# Designing a minibinder against glycerol dehydratase

The target is a glycerol dehydratase from unclassified Bacillota, possibly just one domain of the protein. The site of interest consists largely of two loop stretches and the end of a helix, mixing aromatic and aliphatic side chains with several lysines.

Target sequence: MKENLAIYIYFENKITNKSLIDLITYGIEEEGIPYHFIGDDCSDYKELATMASNESQLDVGIGLDESGNICLHHSKLPDQYFLFPSKHHNDQKKLRDIGINGARLVKGIPFIVE

The starting minibinder, 93 residues long: ETEEEIRELIQAAFDFLFDFFDEVVEDGDVKTDTVDGYKMILEFSEEVAEEANHDYRTWSLEVENEDGEVVLTMVLTFDDDDGSLQITKYIFQ

This is the structural model for those sequences.
Amino acid sequence: MKENLAIYIYFENKITNKSLIDLITYGIEEEGIPYHFIGDDCSDYKELATMASNESQLDVGIGLDESGNICLHHSKLPDQYFLFPSKHHNDQKKLRDIGINGARLVKGIPFIVE
Amino acid sequence: ETEEEIRELIQAAFDFLFDFFDEVVEDGDVKTDTVDGYKMILEFSEEVAEEANHDYRTWSLEVENEDGEVVLTMVLTFDDDDGSLQITKYIFQ
């Protein structure tokens, strides 16, 4: 039960650059929220985020595919709606910002929007 | 307002938005409630561009203090072309 009190990051197992995951976790760590990351064979970053949010008892999940596509999801949102989707990114700032905004969603504080 | 009061307000606004996200589903639907003295006004709108086969959905939340002043505006827009929800307005006063 306590292990699920975390933001979950589901990532596509095929991803070759695992430092993308580290950038996301730096953002979450900066905000002081526990996190877990899980590899999966799914290639759809939105489905990965959905699985992550459903696993999280904090209701917040992040999905990342091998191409660097990423989004944030809250389990109370219907499965077709995703926050901060970003495509084609190895951009360190955007990856870190998704982690920060995931943590801020948990805390109920203002998002970084930009 | 203190930093803590601002945080509690924003958290209450997100809680309201997410709790009622699926209840405002037709163009013009409005959900209103008072939470801790703040009036929460959530409105849904939908625009369908039939020629382009394109659907825009917008959730607009306004939060009023006890004096009737809007202290928080939050707008989320869904564009069905990419299936994603964007924060298109976020104003805190």
């Amino acid at each position: 039960m306590k292990e699920n009190l975390a933001i979950y990051i589901y990532f596509e197992n095929k991803i070759t650059n695992k430092s993308l995951i580290d950038l996301i976790t730096y953002g979450i760590e900066e905000e002081g929220i526990p996190y877990h990351f899980i590899g999966d064979d799914c290639s759809d970053y939105k489905e990965l985020a959905t699985m992550a949010s459903n696993e999280s008892q904090l209701d917040v999940g992040i999905g990342l595919d091998e191409s660097g596509n990423i989004c944030l999801h809250h389990s109370k949102l219907p499965d077709q709606y995703f926050l901060f989707p970003s495509k084609h990114h190895n951009d360190q700032k955007k990856l870190r910002d998704i982690g920060i905004n995931g943590a801020r969603l948990v805390k109920g504080i203002p998002f970084i929007v930009e | 307002e203190t930093e803590e009061e601002i945080r509690e307000l924003i958290q209450a606004a997100f809680d309201f938005l997410f709790d009622f996200f699926d209840e405002v589903v037709e163009d013009g639907d409005v959900k209103t409630d008072t939470v801790d003295g703040y009036k929460m006004i959530l409105e849904f709108s939908e625009e369908v561009a039939e020629e382009a086969n394109h659907d825009y959905r917008t959730w607009s939340l306004e939060v009023e203090n006890e004096d009737g002043e809007v202290v928080l505006t939050m707008v989320l827009t869904f564009d069905d072309d990419d299936g994603s929800l964007q924060i298109t307005k976020y104003i805190f006063q």

All structures and binding effects described here are computed, and none has been measured. Each candidate is made from, and compared with, the parent sequence, meaning the best design so far. The starting design has no reliably modelled position on the target.

## Q86E

What does a negative charge do in place of Gln86, on the binder's fifth strand?

Predicted affinity stays about level, and the swap is not kept. Neither version docks convincingly, so there are no contacts to compare.

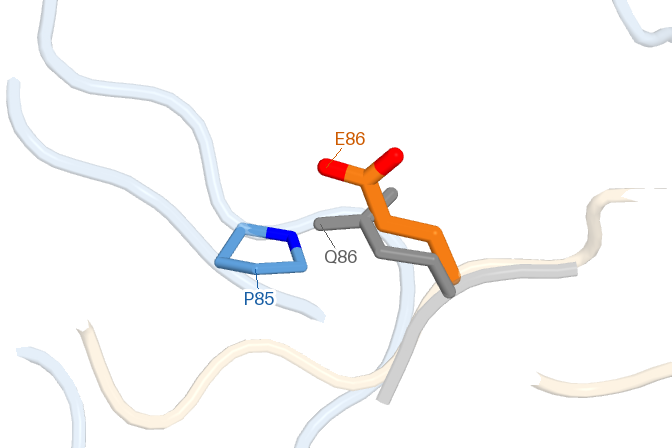
Q86E near target Pro85, with the old side chain in gray, the new one in orange and the target in blue. Only one of the repeated predictions is pictured each time, with dashes for its possible hydrogen bonds; the text goes by what most predictions agree on, which may be fewer bonds.

## I10W

How does the binder respond when Ile10, in its first helix, becomes a bulky tryptophan?

The swap is predicted to be tolerated, with no real gain, and the parent sequence stands. The extra nonpolar surface leaves the binder's placement just as unresolved.

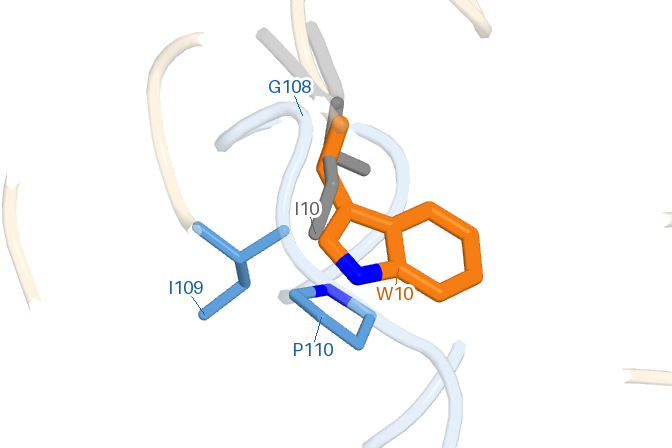
I10W beside target Gly108, Ile109 and Pro110.

## F78T

What if Phe78, on the binder's fourth strand, shrinks to a polar threonine?

This candidate is about as good a predicted binder as the parent sequence, which stays. With or without the ring, no dependable complex emerges.

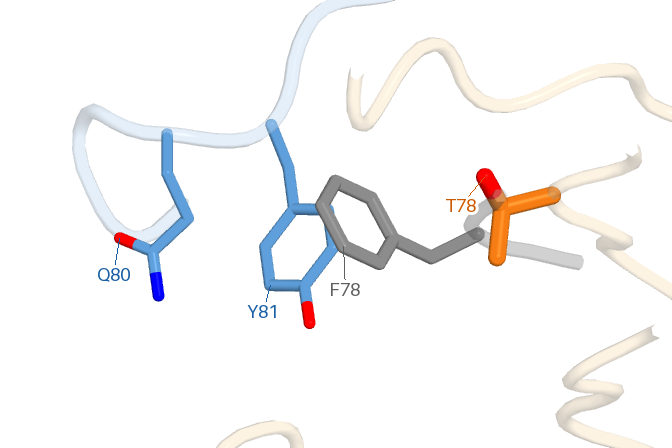
F78T with target Gln80 and Tyr81.

## Q11E and F21Y

In the binder's first helix, Gln11 becomes acidic and Phe21 gains a hydroxyl. How does the pair fare?

Together they are expected to hurt, and both are dropped. The binding geometry is uncertain before and after, so contacts offer no explanation and neither swap can be singled out.

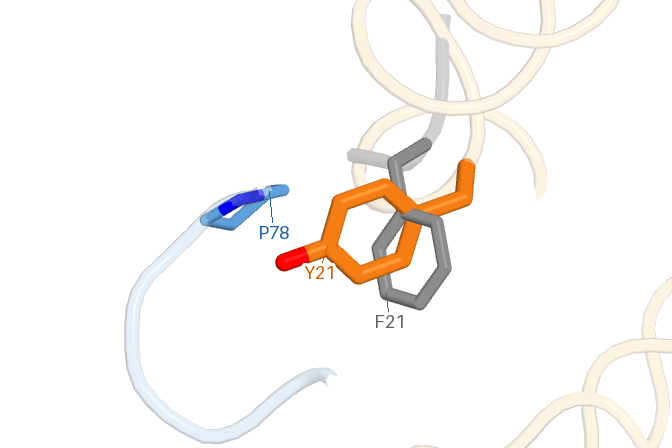
F21Y near target Pro78, with the old binder laid onto the new pose.

## Q11R and F14Y

What happens when binder Gln11 becomes arginine while Phe14, one helical turn along, becomes tyrosine?

Predicted affinity rises sharply, and this candidate becomes the parent sequence. The binder now takes up a defined position. Its Arg11 hydrogen-bonds to the backbone of target Lys107, while its Tyr14 rests against target Leu105 and Phe111 and hydrogen-bonds to the backbone of Ile109.

Loops often leave backbone groups free to pair, and both new side chains plausibly exploit that. Because the swaps arrive together, the credit cannot be divided.

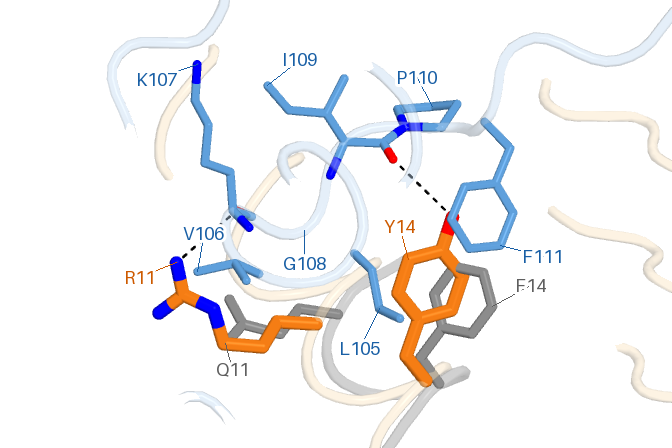
Q11R and F14Y along the target stretch from Leu105 to Phe111.

## D15E

Does it matter if Asp15, in the binder's first helix, grows by one methylene?

The result is a poorer predicted binder and is set aside. Neither acid holds a lasting contact with the target, but binder Arg11 loses its hydrogen bond to the target Lys107 backbone. The cost may therefore be indirect, by a route the contacts do not reveal.

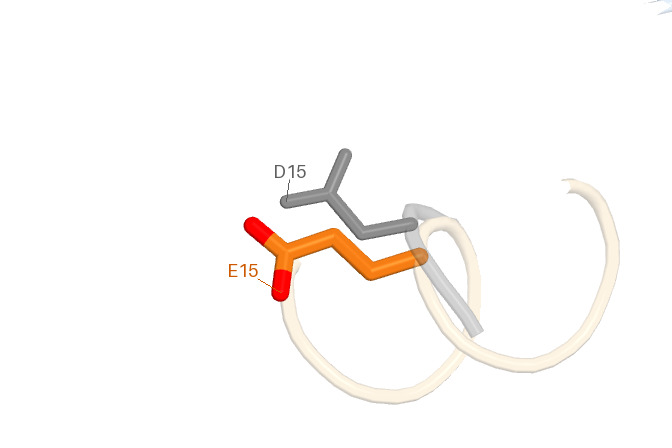
D15E, with no target residue near enough to draw.

## Y14R

What comes of replacing the binder's helical Tyr14 with arginine?

Predicted affinity falls steeply, so tyrosine stays. The binder no longer has a well-defined placement. A flexible, charged chain is probably a poor substitute for a ring that covers target Leu105 and Phe111 while presenting a hydroxyl to the Ile109 backbone.

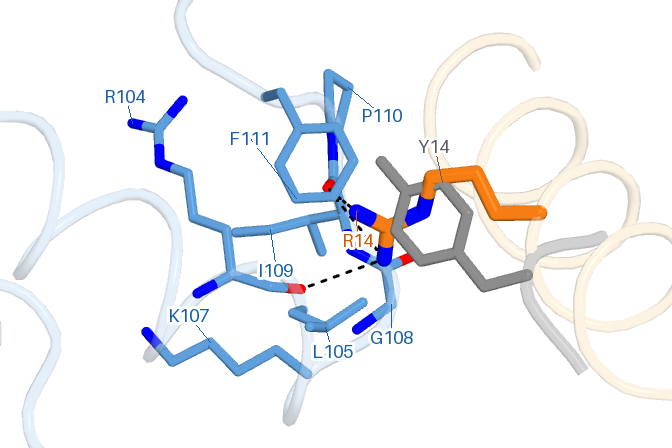
Y14R among target residues including Leu105, Ile109 and Phe111.

## G83W

How does tryptophan fare in place of Gly83, on the binder's fifth strand?

The swap is predicted to be severely damaging and is discarded. The glycine backbone hydrogen-bonds to target Lys46, whereas the variant cannot be placed reliably. There may be no room for an indole here, or the strand may need backbone angles that favor glycine.

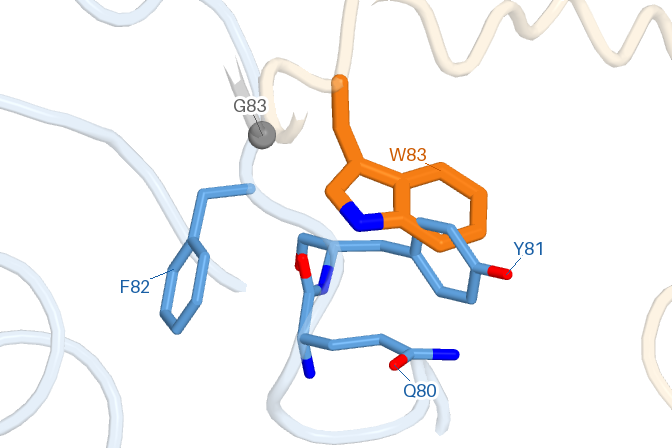
G83W laid onto the earlier design's pose, near target Gln80, Tyr81 and Phe82.

## Y90M

Farther along that binder strand, what is the effect of trading Tyr90 for methionine?

It is expected to help, and Met90 joins the parent sequence. Both side chains lie against target Pro110, Phe111 and Val113, although methionine gives up a hydrogen bond to the Phe111 backbone. Elsewhere, binder Arg11 settles against target Lys107 and Gly108, and binder Leu85 loses contact with target Tyr81. A flexible nonpolar chain may fit this hydrophobic patch well enough to outweigh the lost bond.

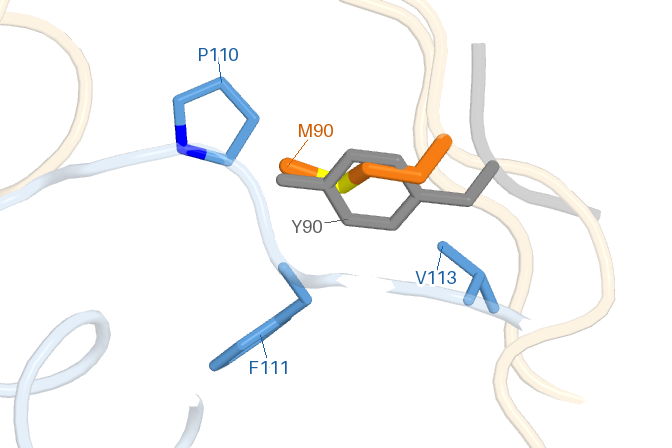
Y90M against target Pro110, Phe111 and Val113.

## W59V

What if Trp59, on the binder's third strand, is cut down to valine?

This candidate is a better predicted binder and becomes the parent sequence. Tryptophan touches target Tyr81, while valine has no persistent target partner. Binder Asp80 now hydrogen-bonds to that tyrosine, and binder Asp15 and Phe18 gain contact with target Lys76 and Leu83, respectively. In exchange, binder Phe18, Asp22 and Phe78 let go of target Lys76, Pro78 and Tyr81, respectively.

Removing the large ring seems to let the interface reseat, and valine's preference for strands may contribute.

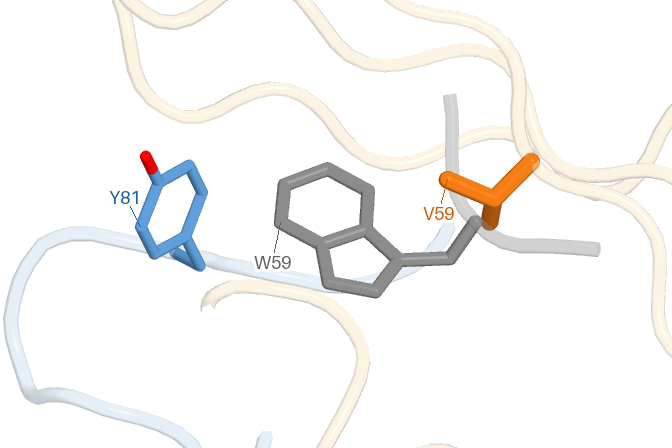
W59V near target Tyr81.

## F18I

How does isoleucine compare with Phe18 in the binder's first helix?

Predicted affinity drops a long way, and the swap is rejected. Phenylalanine nestles among target His74, Leu77, Leu83 and Leu105, and isoleucine keeps none of these contacts. Binder Arg7 also stops packing against target Gly108, as does binder Arg11 against target Lys107 and Gly108. The shorter, branched chain probably cannot fill this mostly nonpolar pocket.

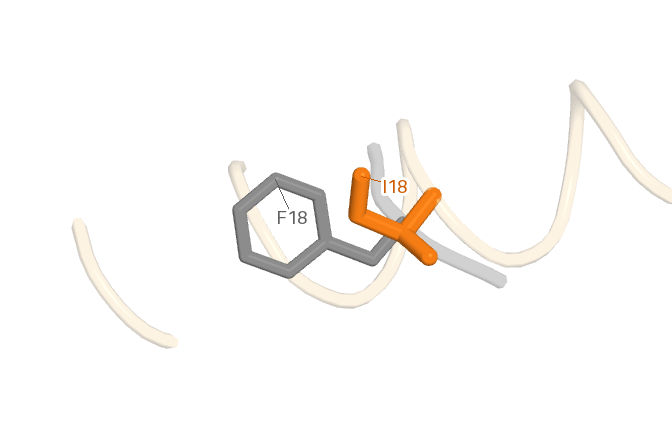
F18I, with the old binder laid onto the new pose and no target residue close enough to draw.

## R11W

What follows when the binder's helical Arg11 becomes tryptophan?

The swap is expected to hurt, so arginine remains. Tryptophan still touches target Lys107 and Gly108 and adds Val106, with the backbone hydrogen bond moving from Lys107 to Val106.

At target Lys76, binder Asp19 loses a salt bridge, binder Asp15 trades packing for one, and binder Phe18 gains contact. Binder Phe78 returns to target Tyr81, and binder Arg7 no longer brings its charge close to target Lys107. These mixed changes do not clearly explain the decline, though the indole's bulk may shift the helix.

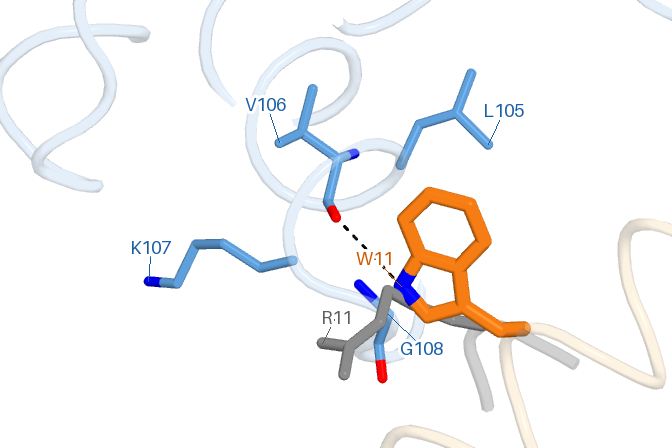
R11W beside target Leu105, Val106, Lys107 and Gly108.

## R11H

And what does histidine do at the same binder position?

It is predicted to be tolerated, leaving the parent sequence unchanged. In place of arginine's bond to the target Lys107 backbone, histidine bonds to the backbones of Val106 and Gly108 and lies against that whole stretch. Since histidine is mostly neutral, a full positive charge appears unnecessary here.

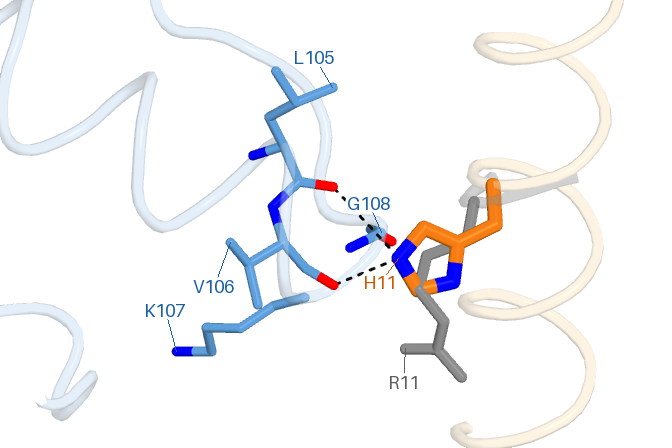
R11H beside the target stretch from Leu105 to Gly108.

## F18L

How does leucine, which generally suits helices, fare in place of binder Phe18?

It makes a far poorer predicted binder and is not kept. The ring's contacts with target His74, Leu77, Leu83 and Leu105 give way to an uncertain placement of the whole binder. Taken with isoleucine, this suggests that the pocket needs a ring's reach and flat shape as well as hydrophobicity.

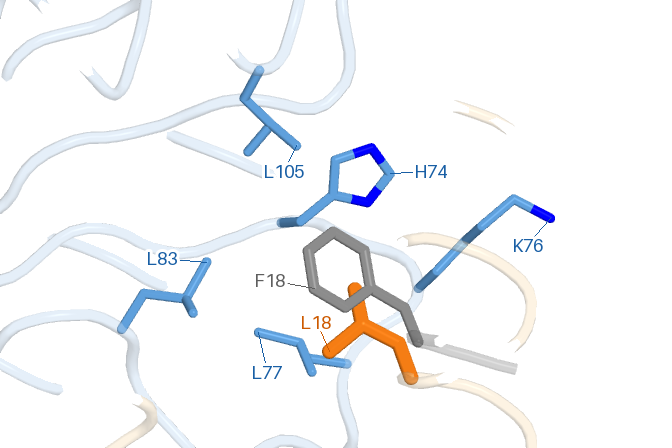
F18L laid onto the earlier design's pose, among target His74, Lys76, Leu77, Leu83 and Leu105.

## I87W

What happens when Ile87, on the binder's fifth strand, is enlarged to tryptophan?

The swap is predicted to be highly damaging, and isoleucine stays. Isoleucine fits against target Phe84, Phe111 and Val113, but tryptophan finds no stable contact. Binder Arg7 and Arg11 also lose packing around target Gly108. New contacts from binder Tyr14, Asp19 and Arg57 to target Gly108, Lys76 and Tyr81, respectively, do not compensate. The indole is probably too large for the space.

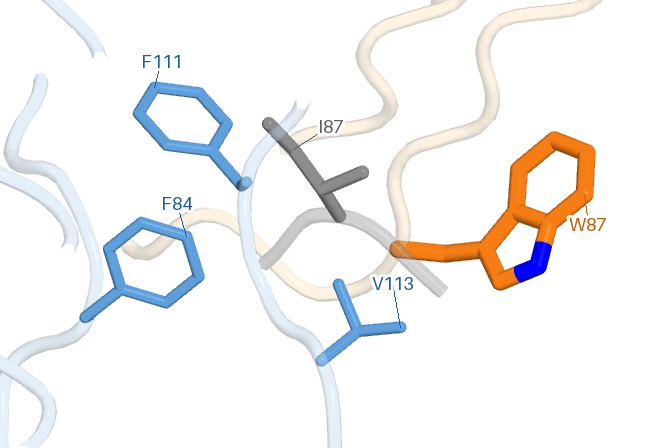
I87W with target Phe84, Phe111 and Val113.

## D15E with Val59 and Met90 in place

How does glutamate at binder position 15 fare now that the parent sequence carries W59V and Y90M?

This time it is predicted to be advantageous and is carried forward. Aspartate and glutamate both lie against target Lys76, so the contacts do not explain the gain. The earlier parent sequence lacked that contact, which suggests that the longer acid pays off only once the lysine is within reach.

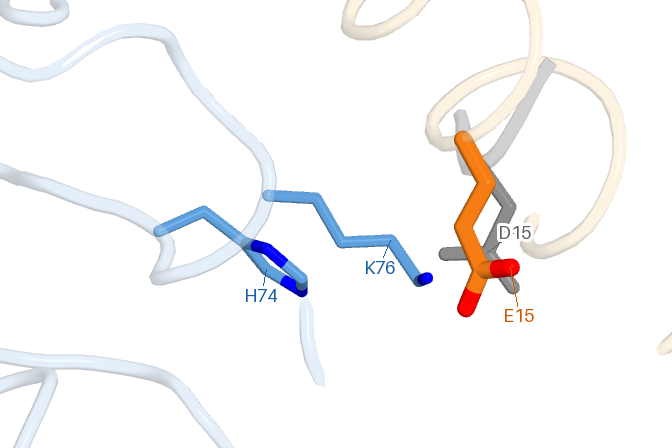
D15E near target His74 and Lys76.

## I10T and D33T

What do threonines do in place of Ile10 in the binder's first helix and Asp33 in its first strand?

Predicted affinity falls heavily, and neither swap is kept. Binder Ile10 touches target Gly108 and Pro110, whereas Thr10 touches Gly108 and Ile109. Position 33 has no lasting target contact in either form. Binder Glu15 gains a salt bridge to target Lys76, while target Lys107 loses both its packing with binder Arg11 and the nearby like charge of binder Arg7.

Lost nonpolar contact with the proline is a plausible cause, but an effect of D33T on the fold cannot be excluded.

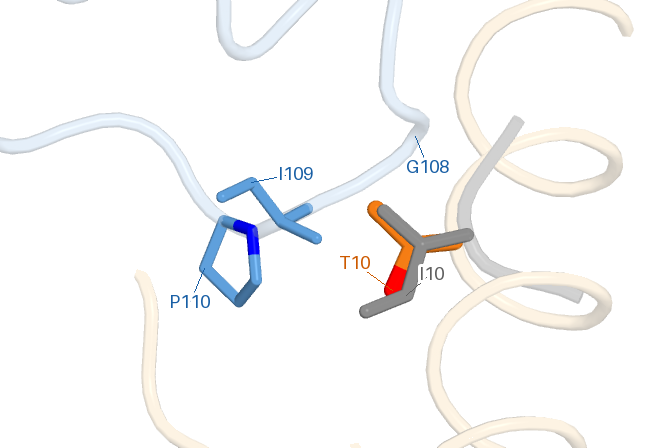
I10T beside target Gly108, Ile109 and Pro110.

## F18I with Glu15 in place

What does isoleucine do at binder position 18 with Glu15 one turn away?

Again it is expected to hurt badly, and Phe18 is retained. Without the ring against target His74, Leu77, Leu83 and Leu105, no trustworthy docking remains. This strengthens the inference that the ring is an anchor.

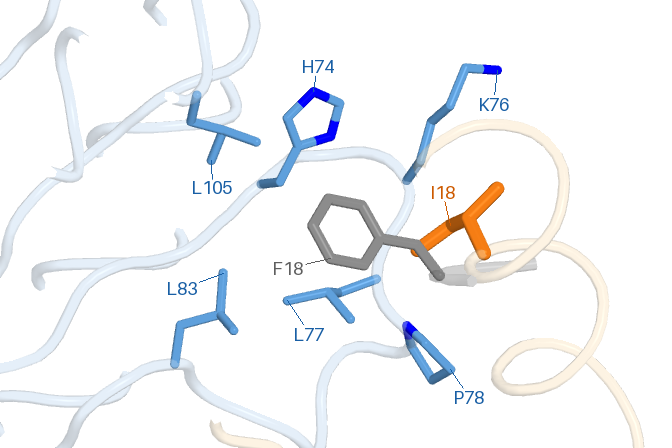
F18I laid onto the earlier design's pose, near target residues including His74, Leu77, Leu83 and Leu105.

## R7W and I87G

What results when the binder's helical Arg7 becomes tryptophan and its strand residue Ile87 becomes glycine?

The candidate is a much poorer predicted binder, with no settled position, and is rejected. In the parent sequence, Arg7 lies against target Lys107 and Gly108 despite the lysine's like charge, and Ile87 covers target Phe84, Phe111 and Val113. Glycine would leave that patch bare and could loosen the strand, but either swap may be responsible.

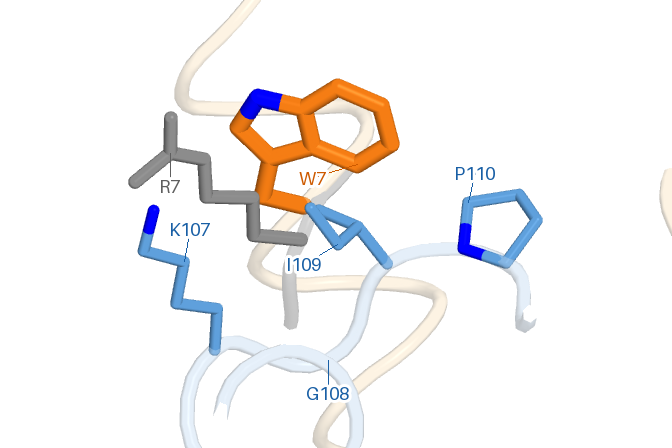
R7W beside target Lys107, Gly108, Ile109 and Pro110.

## The resulting design

The best design carries Q11R, F14Y, D15E, W59V and Y90M. It is a far better predicted binder than the start, with a confidently modelled interface.

Its sequence: ETEEEIRELIRAAYEFLFDFFDEVVEDGDVKTDTVDGYKMILEFSEEVAEEANHDYRTVSLEVENEDGEVVLTMVLTFDDDDGSLQITKMIFQ

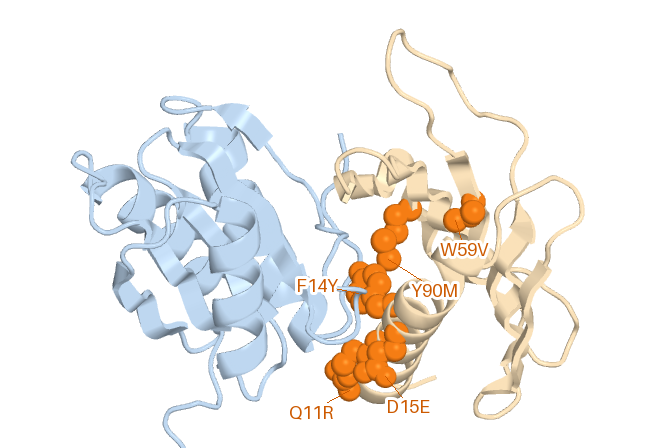
The whole final complex, with the target in pale blue, the binder in pale orange and side chains that differ from the start as orange spheres.

## What this target wants from a binder

On the binder's first helix, the predictions favor phenylalanine at position 18, filling the pocket of target His74, Leu77, Leu83 and Leu105. They favor tyrosine at 14, which in the final complex combines ring packing with hydrogen bonds to the target backbone at Ile109 and Phe111. Binder position 11 suits arginine or histidine bonding to the backbone around target Lys107. Glutamate at 15 is preferred when it can reach target Lys76, and binder Ile10 supplies nonpolar contact with target Pro110.

On the binder's fifth strand, the predictions favor glycine at 83, isoleucine at 87 and methionine at 90. Binder Gly83 and Leu85 pair backbone to backbone with the target's Phe82 to Phe84 stretch, while binder Ile87 and Met90 cover the hydrophobic surface around target Phe111. On the third strand, valine is preferred to tryptophan at 59.

The predictions argue against leucine or isoleucine at binder position 18, arginine at 14, and tryptophan at 11, 83 or 87. I10T with D33T, and R7W with I87G, are disfavored as pairs. Overall, they reward well-fitted nonpolar side chains and hydrogen bonds to the target's exposed backbone more than added bulk.